Mutations in an antibody Fv directed at Tankyrase-1

The target was human Tankyrase-1: SNAERKEGEVAGLDMNISQFLKSLGLEHLRDIFETEQITLRVLADMGHEELKEIGINAYGHRHKLIKGVERLLGGQQGT

The starting Fv, numbered sequentially along each chain, was: VH: EVQLVESGGGLVKPGGSLKLSCAASGFTFSKYEMSWVRQSPEKRLEWVATILPNGNNTYYPDSVKGRFTISRDNAKNTLYLQMSSLRSDDTAIYYCTRETYDRPPEYYWGQGTILTVSS VL: DIVVTQSPKFMSTSAGDRVSITCKARQDLESFVNWYQQKPGQSPKLLIYRASNRYTGVPDRFTGSGSGTDFTLTISSVQSEDVADYFCQQYFYSPITFGAGTKLELK

Co-folded model of the target and the binder:
Amino acid sequence: SNAERKEGEVAGLDMNISQFLKSLGLEHLRDIFETEQITLRVLADMGHEELKEIGINAYGHRHKLIKGVERLLGGQQGT
Amino acid sequence: EVQLVESGGGLVKPGGSLKLSCAASGFTFSKYEMSWVRQSPEKRLEWVATILPNGNNTYYPDSVKGRFTISRDNAKNTLYLQMSSLRSDDTAIYYCTRETYDRPPEYYWGQGTILTVSS
Amino acid sequence: DIVVTQSPKFMSTSAGDRVSITCKARQDLESFVNWYQQKPGQSPKLLIYRASNRYTGVPDRFTGSGSGTDFTLTISSVQSEDVADYFCQQYFYSPITFGAGTKLELK
Repeated sequence: SNAERKEGEVAGLDMNISQFLKSLGLEHLRDIFETEQITLRVLADMGHEELKEIGINAYGHRHKLIKGVERLLGGQQGT
Repeated sequence: EVQLVESGGGLVKPGGSLKLSCAASGFTFSKYEMSWVRQSPEKRLEWVATILPNGNNTYYPDSVKGRFTISRDNAKNTLYLQMSSLRSDDTAIYYCTRETYDRPPEYYWGQGTILTVSS
Repeated sequence: DIVVTQSPKFMSTSAGDRVSITCKARQDLESFVNWYQQKPGQSPKLLIYRASNRYTGVPDRFTGSGSGTDFTLTISSVQSEDVADYFCQQYFYSPITFGAGTKLELK
């Protein structure tokens, strides 16, 4: 039904990774994510260590990615 | 207690090579990323290399890429920096560092070892 | 590379004075700025992380503030043991970069 589709879109791990990165102002990271084949569902399981391994060296970028996924899932706000 | 002790600094002519060591103790060395940060005579601080815990991933700024190689021996709890094609602007105190961004974060710096590149 | 411009380069003040050191960038760093203190003959030590959080053991007279492009370290009542060099560091962009430093002296 319409309600189920709208709820699913807000929960949104189906969002395209490029759209997600753009929403965070991190679109310059797109090539890394495409090369490593990181979808938003994969990203949702990544922490700081996994992100470093694909070359996201600055802590600030990693923190923003992790918190962005938390917000997308409607989870707790860290910090 | 966490201790980081650098060694291997010295006087080298331009174009020369030198390998720095950092002995780590007081923590499980193999679980942590490690870095080198240098400080010029003018007190400018610059990150120069990072290596991840398993030693397979290394990162460098453009200023040293291709000339410096960071490595680690997890069995000896030792971090290394191999420097080649040295230039006068590589003259600095070189610090071994361990950083975590957990809450609270941890930032440990050794006492430094001095590299002087001079003709 | 992200340039972080620190001012002043040099500051001479009296014990008990309130002083401020600024750190500015052209890019939005959000809150990802640290402040370090380096006393003569020592390696740098973390004072403030994430723009405004005091590190363990740092006295209350040290306060970090700001976000985005403008950041300030304030010492509300300078003590003799605060004679040091102070550095800001951005860690939002790679490579991480430091300000050029501020030397604080008494008198």

All structures and binding outcomes were computed, and none was measured.

1. When heavy-chain L52Y/Y101F and light-chain F92S were introduced, predicted recognition deteriorated sharply against the template (the running best, initially the starting Fv). Heavy-chain Leu52 had rested on target Lys52 and Glu53, heavy-chain Tyr101 on target Tyr59, and light-chain Phe92 on target Gly60, His61 and Lys64. The variant could not be placed reliably, and no single mutation could be blamed.

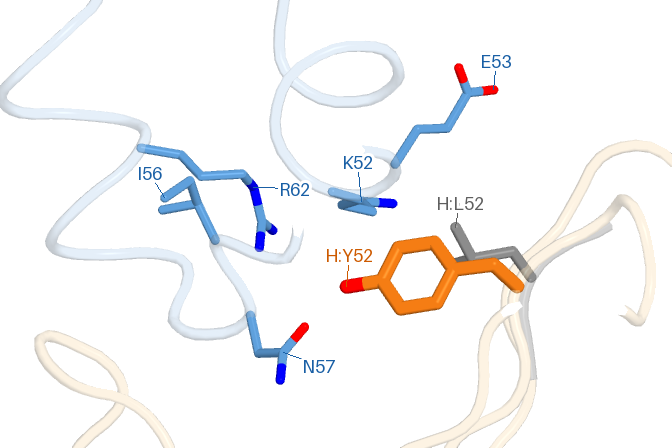
Heavy-chain L52Y overlaid on the template pose near target Lys52 and Glu53, with the old side chain gray, the new one orange and target residues blue. Dashes in these pictures mark polar contacts in a single prediction; the text follows the consensus of the predictions, so the two can differ.

2. Light-chain F92E was made in CDR-L3, and the outcome was a steep decline in predicted binding. Phe92 had covered target Gly60, His61 and Lys64 while its backbone hydrogen-bonded to His61. Glutamate gave no dependable pose, suggesting that a charge could not replace the ring, even beside a lysine.

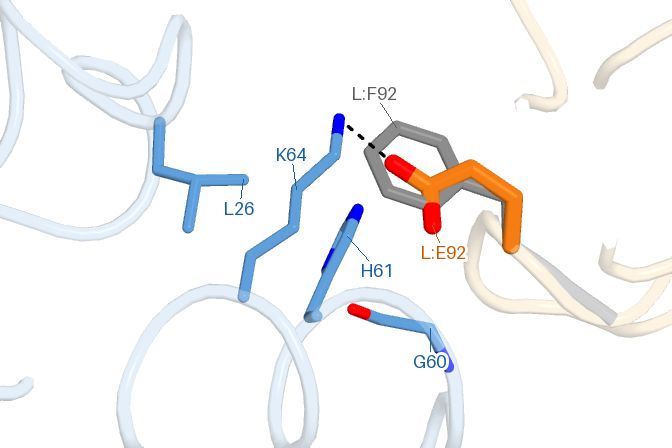
Light-chain F92E with target Gly60, His61 and Lys64.

3. The effect of heavy-chain Y59W with light-chain S94Y on modelled binding was a large reduction. Heavy-chain Tyr59 had hydrogen-bonded to the target Lys52 backbone and leaned on target Asn57, which light-chain Ser94 grazed. Two larger side chains may have crowded this spot, but the complex was too uncertain to tell.

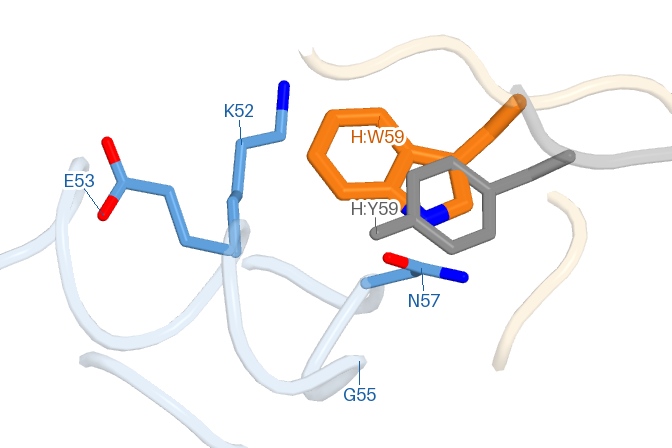
Heavy-chain Y59W with target Lys52, Glu53 and Asn57.

4. Heavy-chain Y59N with light-chain F32Y was predicted to make the Fv bind better. The shorter heavy-chain Asn59 lost the bond to the target Lys52 backbone and only brushed target Asn57. Light-chain Tyr32 kept the ring contacts with target Tyr59, Gly60 and His63 and added a hydrogen bond to His63. Its hydroxyl plausibly helped, although neither mutation was tested alone. This variant became the template.

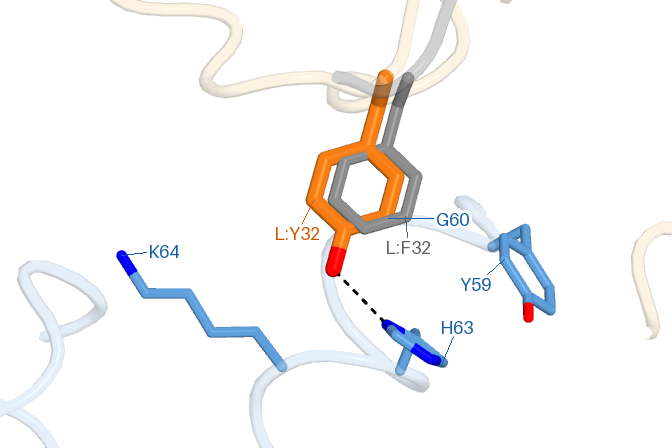
Light-chain F32Y with target Tyr59, Gly60, His63 and Lys64.

5. With light-chain E30Q in CDR-L1, predicted recognition deteriorated. Glutamine still lay against target Lys64, but a hydrogen bond replaced the salt bridge, and light-chain Phe92 lost its contact with that lysine. Because the two side chains are similar in size, the negative charge appeared to matter.

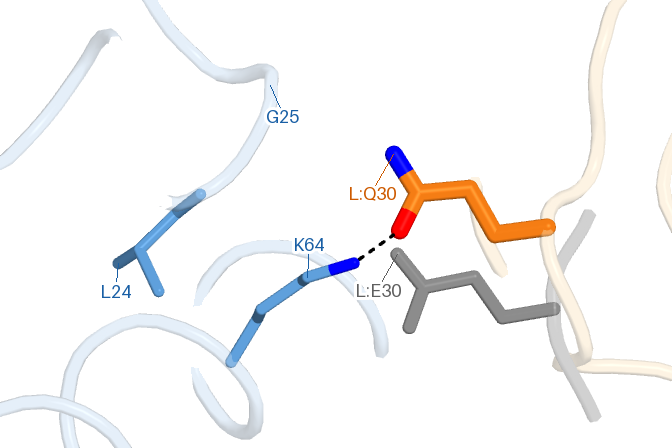
Light-chain E30Q with target Leu24, Gly25 and Lys64.

6. Heavy-chain E33L and light-chain S94I were combined, and computed binding declined markedly. Heavy-chain Glu33 had formed a salt bridge with target Lys52, and light-chain Ser94 had sat against target Asn57. No credible pose emerged. Both mutations put hydrocarbon beside polar partners, and either could have been responsible.

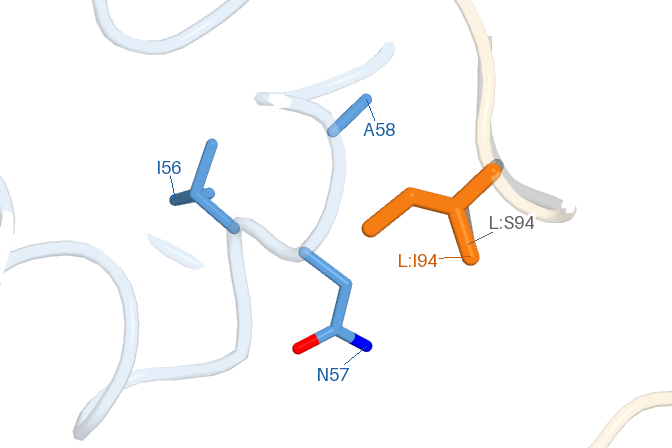
Light-chain S94I overlaid on the template pose near target Ile56, Asn57 and Ala58.

7. The predicted effect of light-chain Y32W/R50Y/Y91P was a large reduction in binding. Light-chain Tyr32 had hydrogen-bonded to target His63, which Arg50 of the same chain only skimmed. Light-chain Tyr91 had contacted target Tyr59 and shared a backbone hydrogen bond with Gly60. The binding mode became uncertain, perhaps because tryptophan was too bulky or proline distorted CDR-L3.

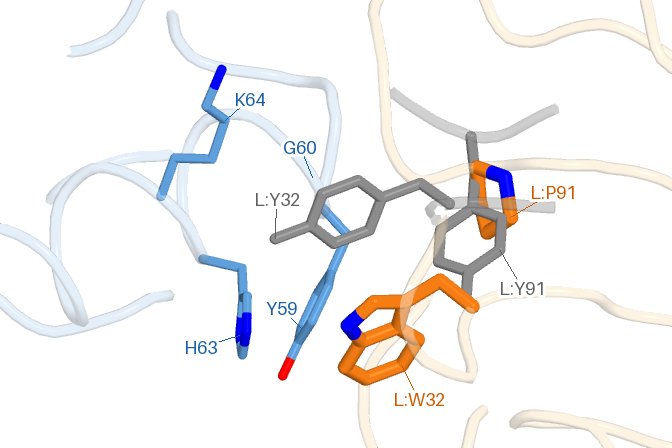
Light-chain Y32W/Y91P with target Tyr59, Gly60, His63 and Lys64.

8. Heavy-chain E33K with light-chain Y91W was expected to make the Fv bind far worse. The first put a positive charge where glutamate had paired with target Lys52, and the second enlarged the ring beside target Tyr59. Repulsion was a plausible cause, but the variant had no reliable pose and the two effects were not separated.

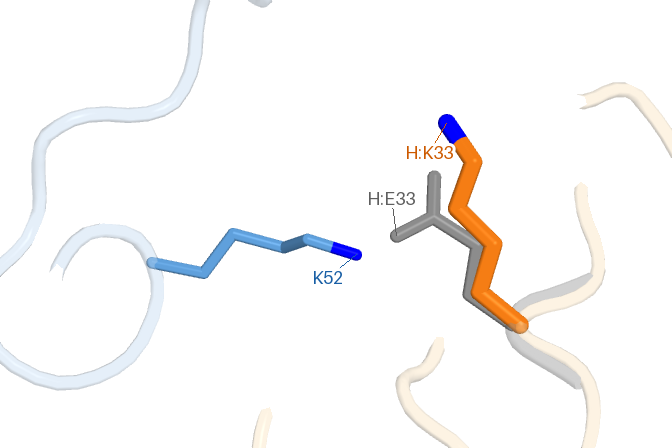
Heavy-chain E33K overlaid on the template pose near target Lys52.

9. When light-chain F92G was introduced, modelled recognition deteriorated severely. Glycine removed the ring that had covered target Gly60, His61 and Lys64, and the complex could no longer be modelled with confidence. Together with variant 2, this pointed to a need for a large nonpolar surface here.

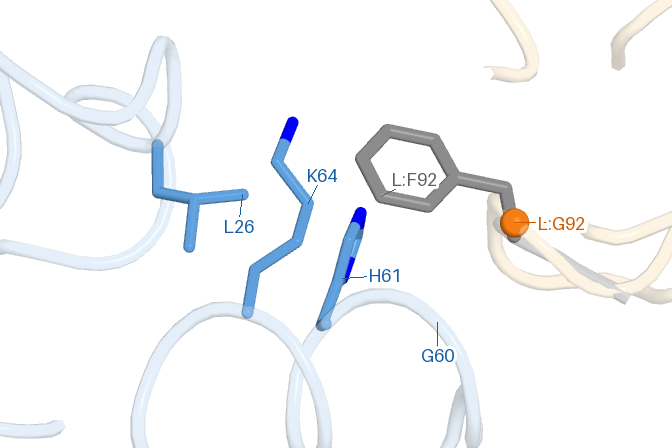
Light-chain F92G with target Gly60, His61 and Lys64.

10. Light-chain Y93R/S94Q was made, and the outcome was a large decline in predicted binding. In CDR-L3, Tyr93 had lain against target His61 and Ser94 against target Asn57. Long, flexible replacements may have fitted these sites poorly, though no trustworthy pose was available to show it.

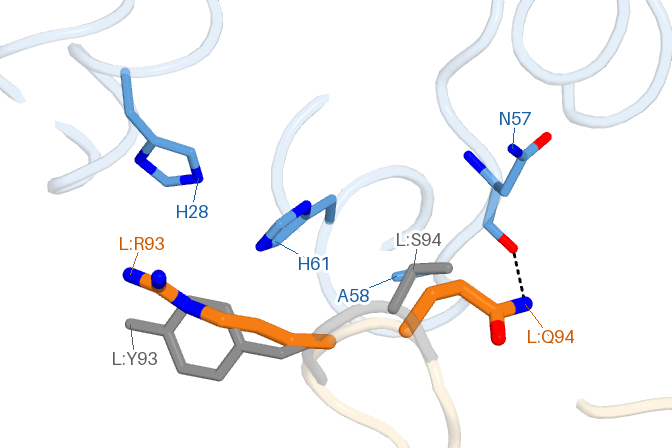
Light-chain Y93R/S94Q with target Asn57, Ala58 and His61.

11. The effect of heavy-chain Y101F with light-chain Y91F/Y93R was a pronounced reduction in computed binding, with the pose unresolved. Heavy-chain Tyr101 and light-chain Tyr91 had both touched target Tyr59, and each lost only a hydroxyl. Light-chain Y93R, facing target His61, was the more drastic change and was shared with variant 10, but it was never isolated.

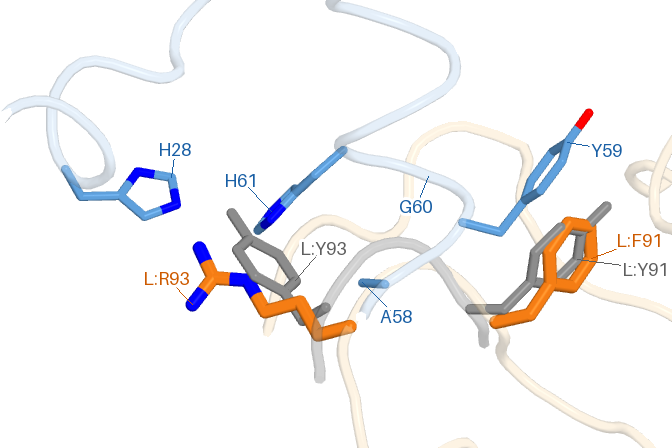
Light-chain Y91F/Y93R with target Tyr59, Gly60 and His61.

12. Heavy-chain Y101E/D102V in CDR-H3 was predicted to make the Fv bind worse. Glu101 still touched target Tyr59 but lacked the former backbone hydrogen bond to it. It gained salt bridges to target Lys52 and Arg62 and a hydrogen bond to His48. Heavy-chain Val102 lost the faint contacts that aspartate had made with target His48 and Tyr59. The new charge pairs did not explain the decline, and may not have repaid the loss of the ring or the aspartate.

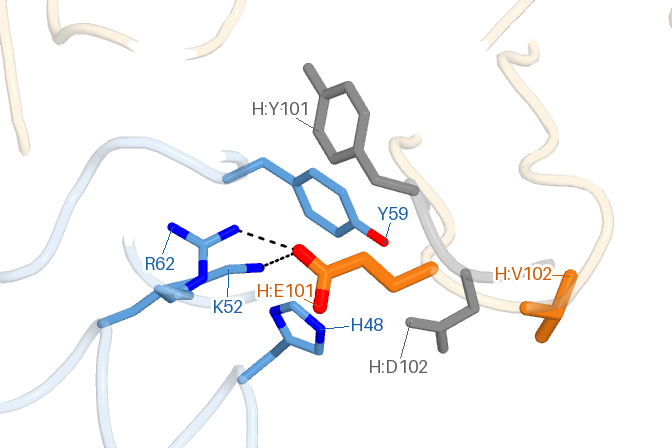
Heavy-chain Y101E/D102V near target His48, Lys52, Tyr59 and Arg62, with the template overlaid on the variant's pose.

13. With light-chain Y91E, predicted recognition improved. Like tyrosine, glutamate lay against target Tyr59 and kept the backbone hydrogen bond with Gly60. Elsewhere, heavy-chain Pro53 reached target Glu49, light-chain Tyr32 reached target Lys64, and heavy-chain Tyr101 met target His48 while losing its backbone bond to Tyr59. The local contacts did not explain the gain, which may have reflected a small shift across the interface. This variant became the template.

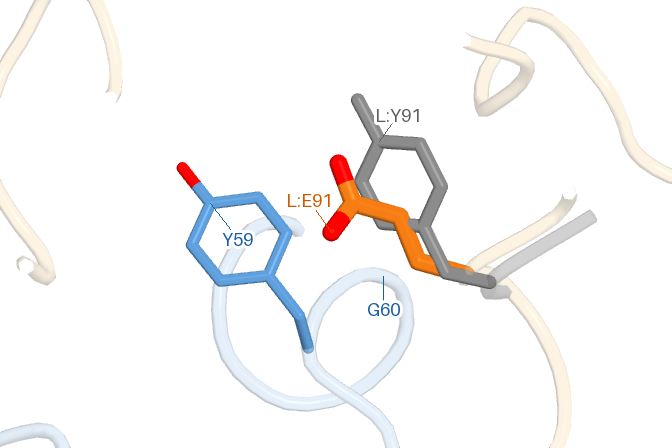
Light-chain Y91E with target Tyr59 and Gly60.

14. Light-chain E30T was made, and modelled binding declined steeply. Threonine lost both the salt bridge and the packing with target Lys64, and merely grazed target Lys67. Since glutamine had preserved the contact at a smaller cost in variant 5, both reach and charge seemed important.

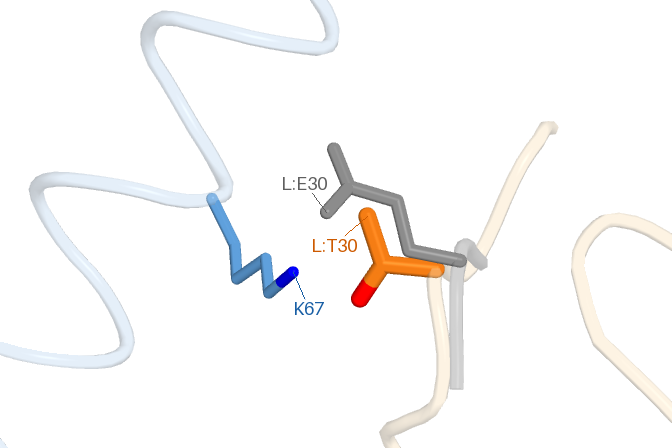
Light-chain E30T near target Lys67, with the template overlaid on the variant's pose.

15. The effect of heavy-chain L52V/N59Q with light-chain Y32L was a large reduction in expected binding. Heavy-chain Leu52 had touched target Lys52, while heavy-chain Asn59 had made little contact. Light-chain Tyr32 had spanned target Tyr59, Gly60, His63 and Lys64. Losing that ring and its hydroxyl was one possible cause, but no convincing pose was obtained.

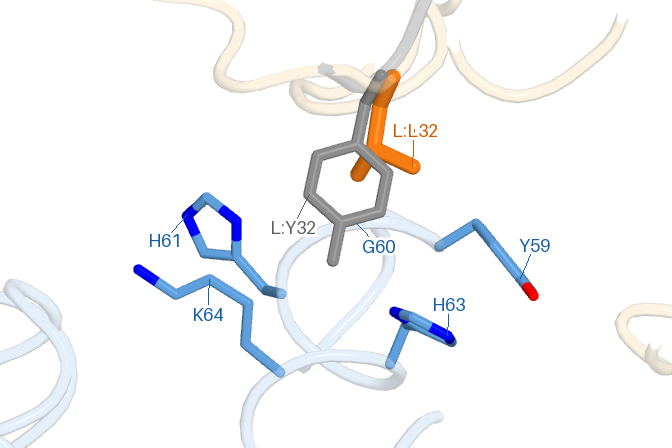
Light-chain Y32L overlaid on the template pose near target Tyr59, Gly60, His63 and Lys64.

16. Heavy-chain N59Y with light-chain Y32F, reversing variant 4, was predicted to make the Fv bind far worse. Light-chain Phe32 kept the packing but lost the hydrogen bond to target His63. Heavy-chain Tyr59 settled against target Lys52, while heavy-chain Glu33 and Leu52 ceased to pack there. This supported the earlier pair without apportioning the benefit.

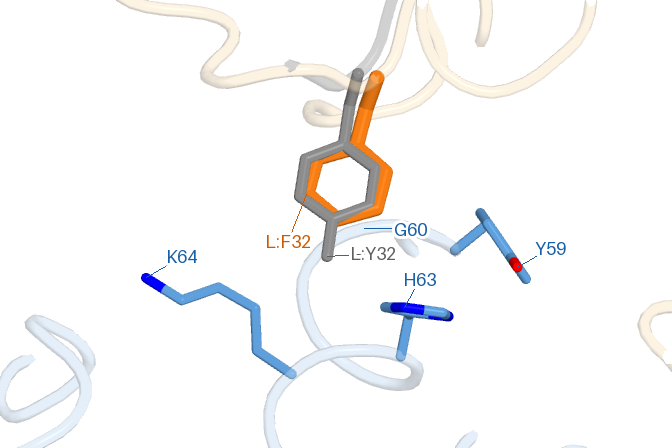
Light-chain Y32F with target Tyr59, Gly60, His63 and Lys64.

17. When heavy-chain P53A/N57H and light-chain R50L were introduced, predicted recognition improved. In CDR-H2, Asn57 had hardly reached the target, whereas His57 hydrogen-bonded to the target Lys52 backbone and lay against Glu53. Heavy-chain Ala53 largely withdrew from target Glu49, and light-chain Leu50 gave up the contact with target His63. Heavy-chain Leu52 and Tyr101 now touched Glu49, and Tyr101 regained its backbone bond to target Tyr59. The histidine was a plausible but unisolated contributor, and all three mutations were retained.

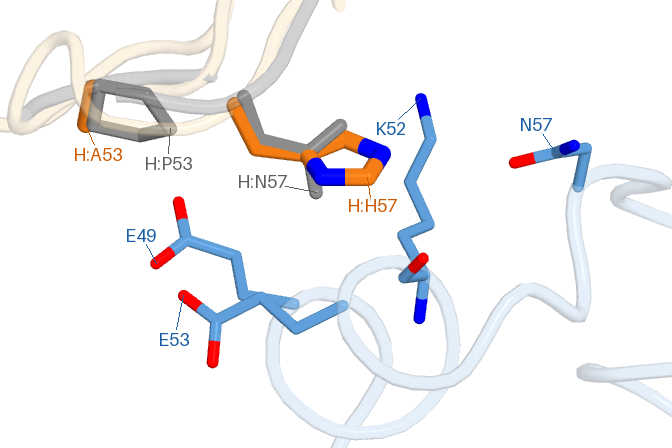
Heavy-chain P53A/N57H with target Glu49, Lys52, Glu53 and Asn57.

Variant 17 was the best overall, with a confidently modelled interface and far better predicted binding than the starting Fv. It carried heavy-chain P53A/N57H/Y59N and light-chain F32Y/R50L/Y91E: VH: EVQLVESGGGLVKPGGSLKLSCAASGFTFSKYEMSWVRQSPEKRLEWVATILANGNHTNYPDSVKGRFTISRDNAKNTLYLQMSSLRSDDTAIYYCTRETYDRPPEYYWGQGTILTVSS VL: DIVVTQSPKFMSTSAGDRVSITCKARQDLESYVNWYQQKPGQSPKLLIYLASNRYTGVPDRFTGSGSGTDFTLTISSVQSEDVADYFCQQEFYSPITFGAGTKLELK

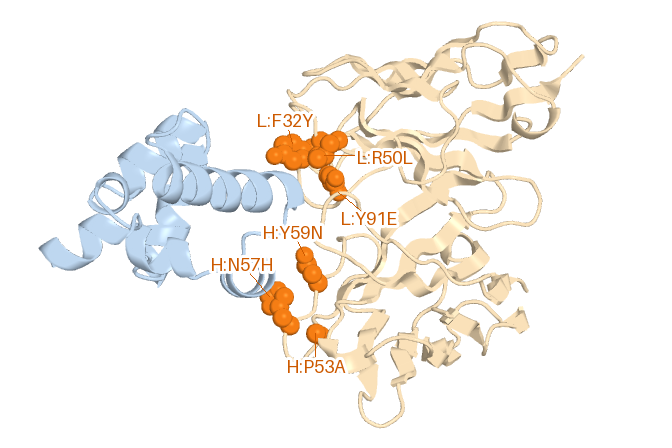
The final complex, with the target pale blue, the Fv pale orange and side chains differing from the start shown as orange spheres.

The predictions favored an acidic residue facing each of two target lysines, with aromatic rings over the surface between them. Single mutations supported light-chain Glu30 against target Lys64, light-chain Phe92 over target Gly60, His61 and Lys64, and glutamate rather than tyrosine at light-chain position 91, beside target Tyr59.

Evidence from combined mutations was less direct. It favored heavy-chain Glu33 against target Lys52, and light-chain Tyr32, with its bond to target His63, alongside heavy-chain Asn59. It also favored heavy-chain Leu52 and His57 along target Lys52 and Glu53, heavy-chain Tyr101 by target His48, Glu49 and Tyr59, and a small serine at light-chain position 94 by target Asn57. The changes to avoid, on these predictions, were neutralizing either lysine partner, removing the rings at light-chain positions 32, 92 or 93, and trading the heavy-chain Tyr101 ring for extra salt bridges.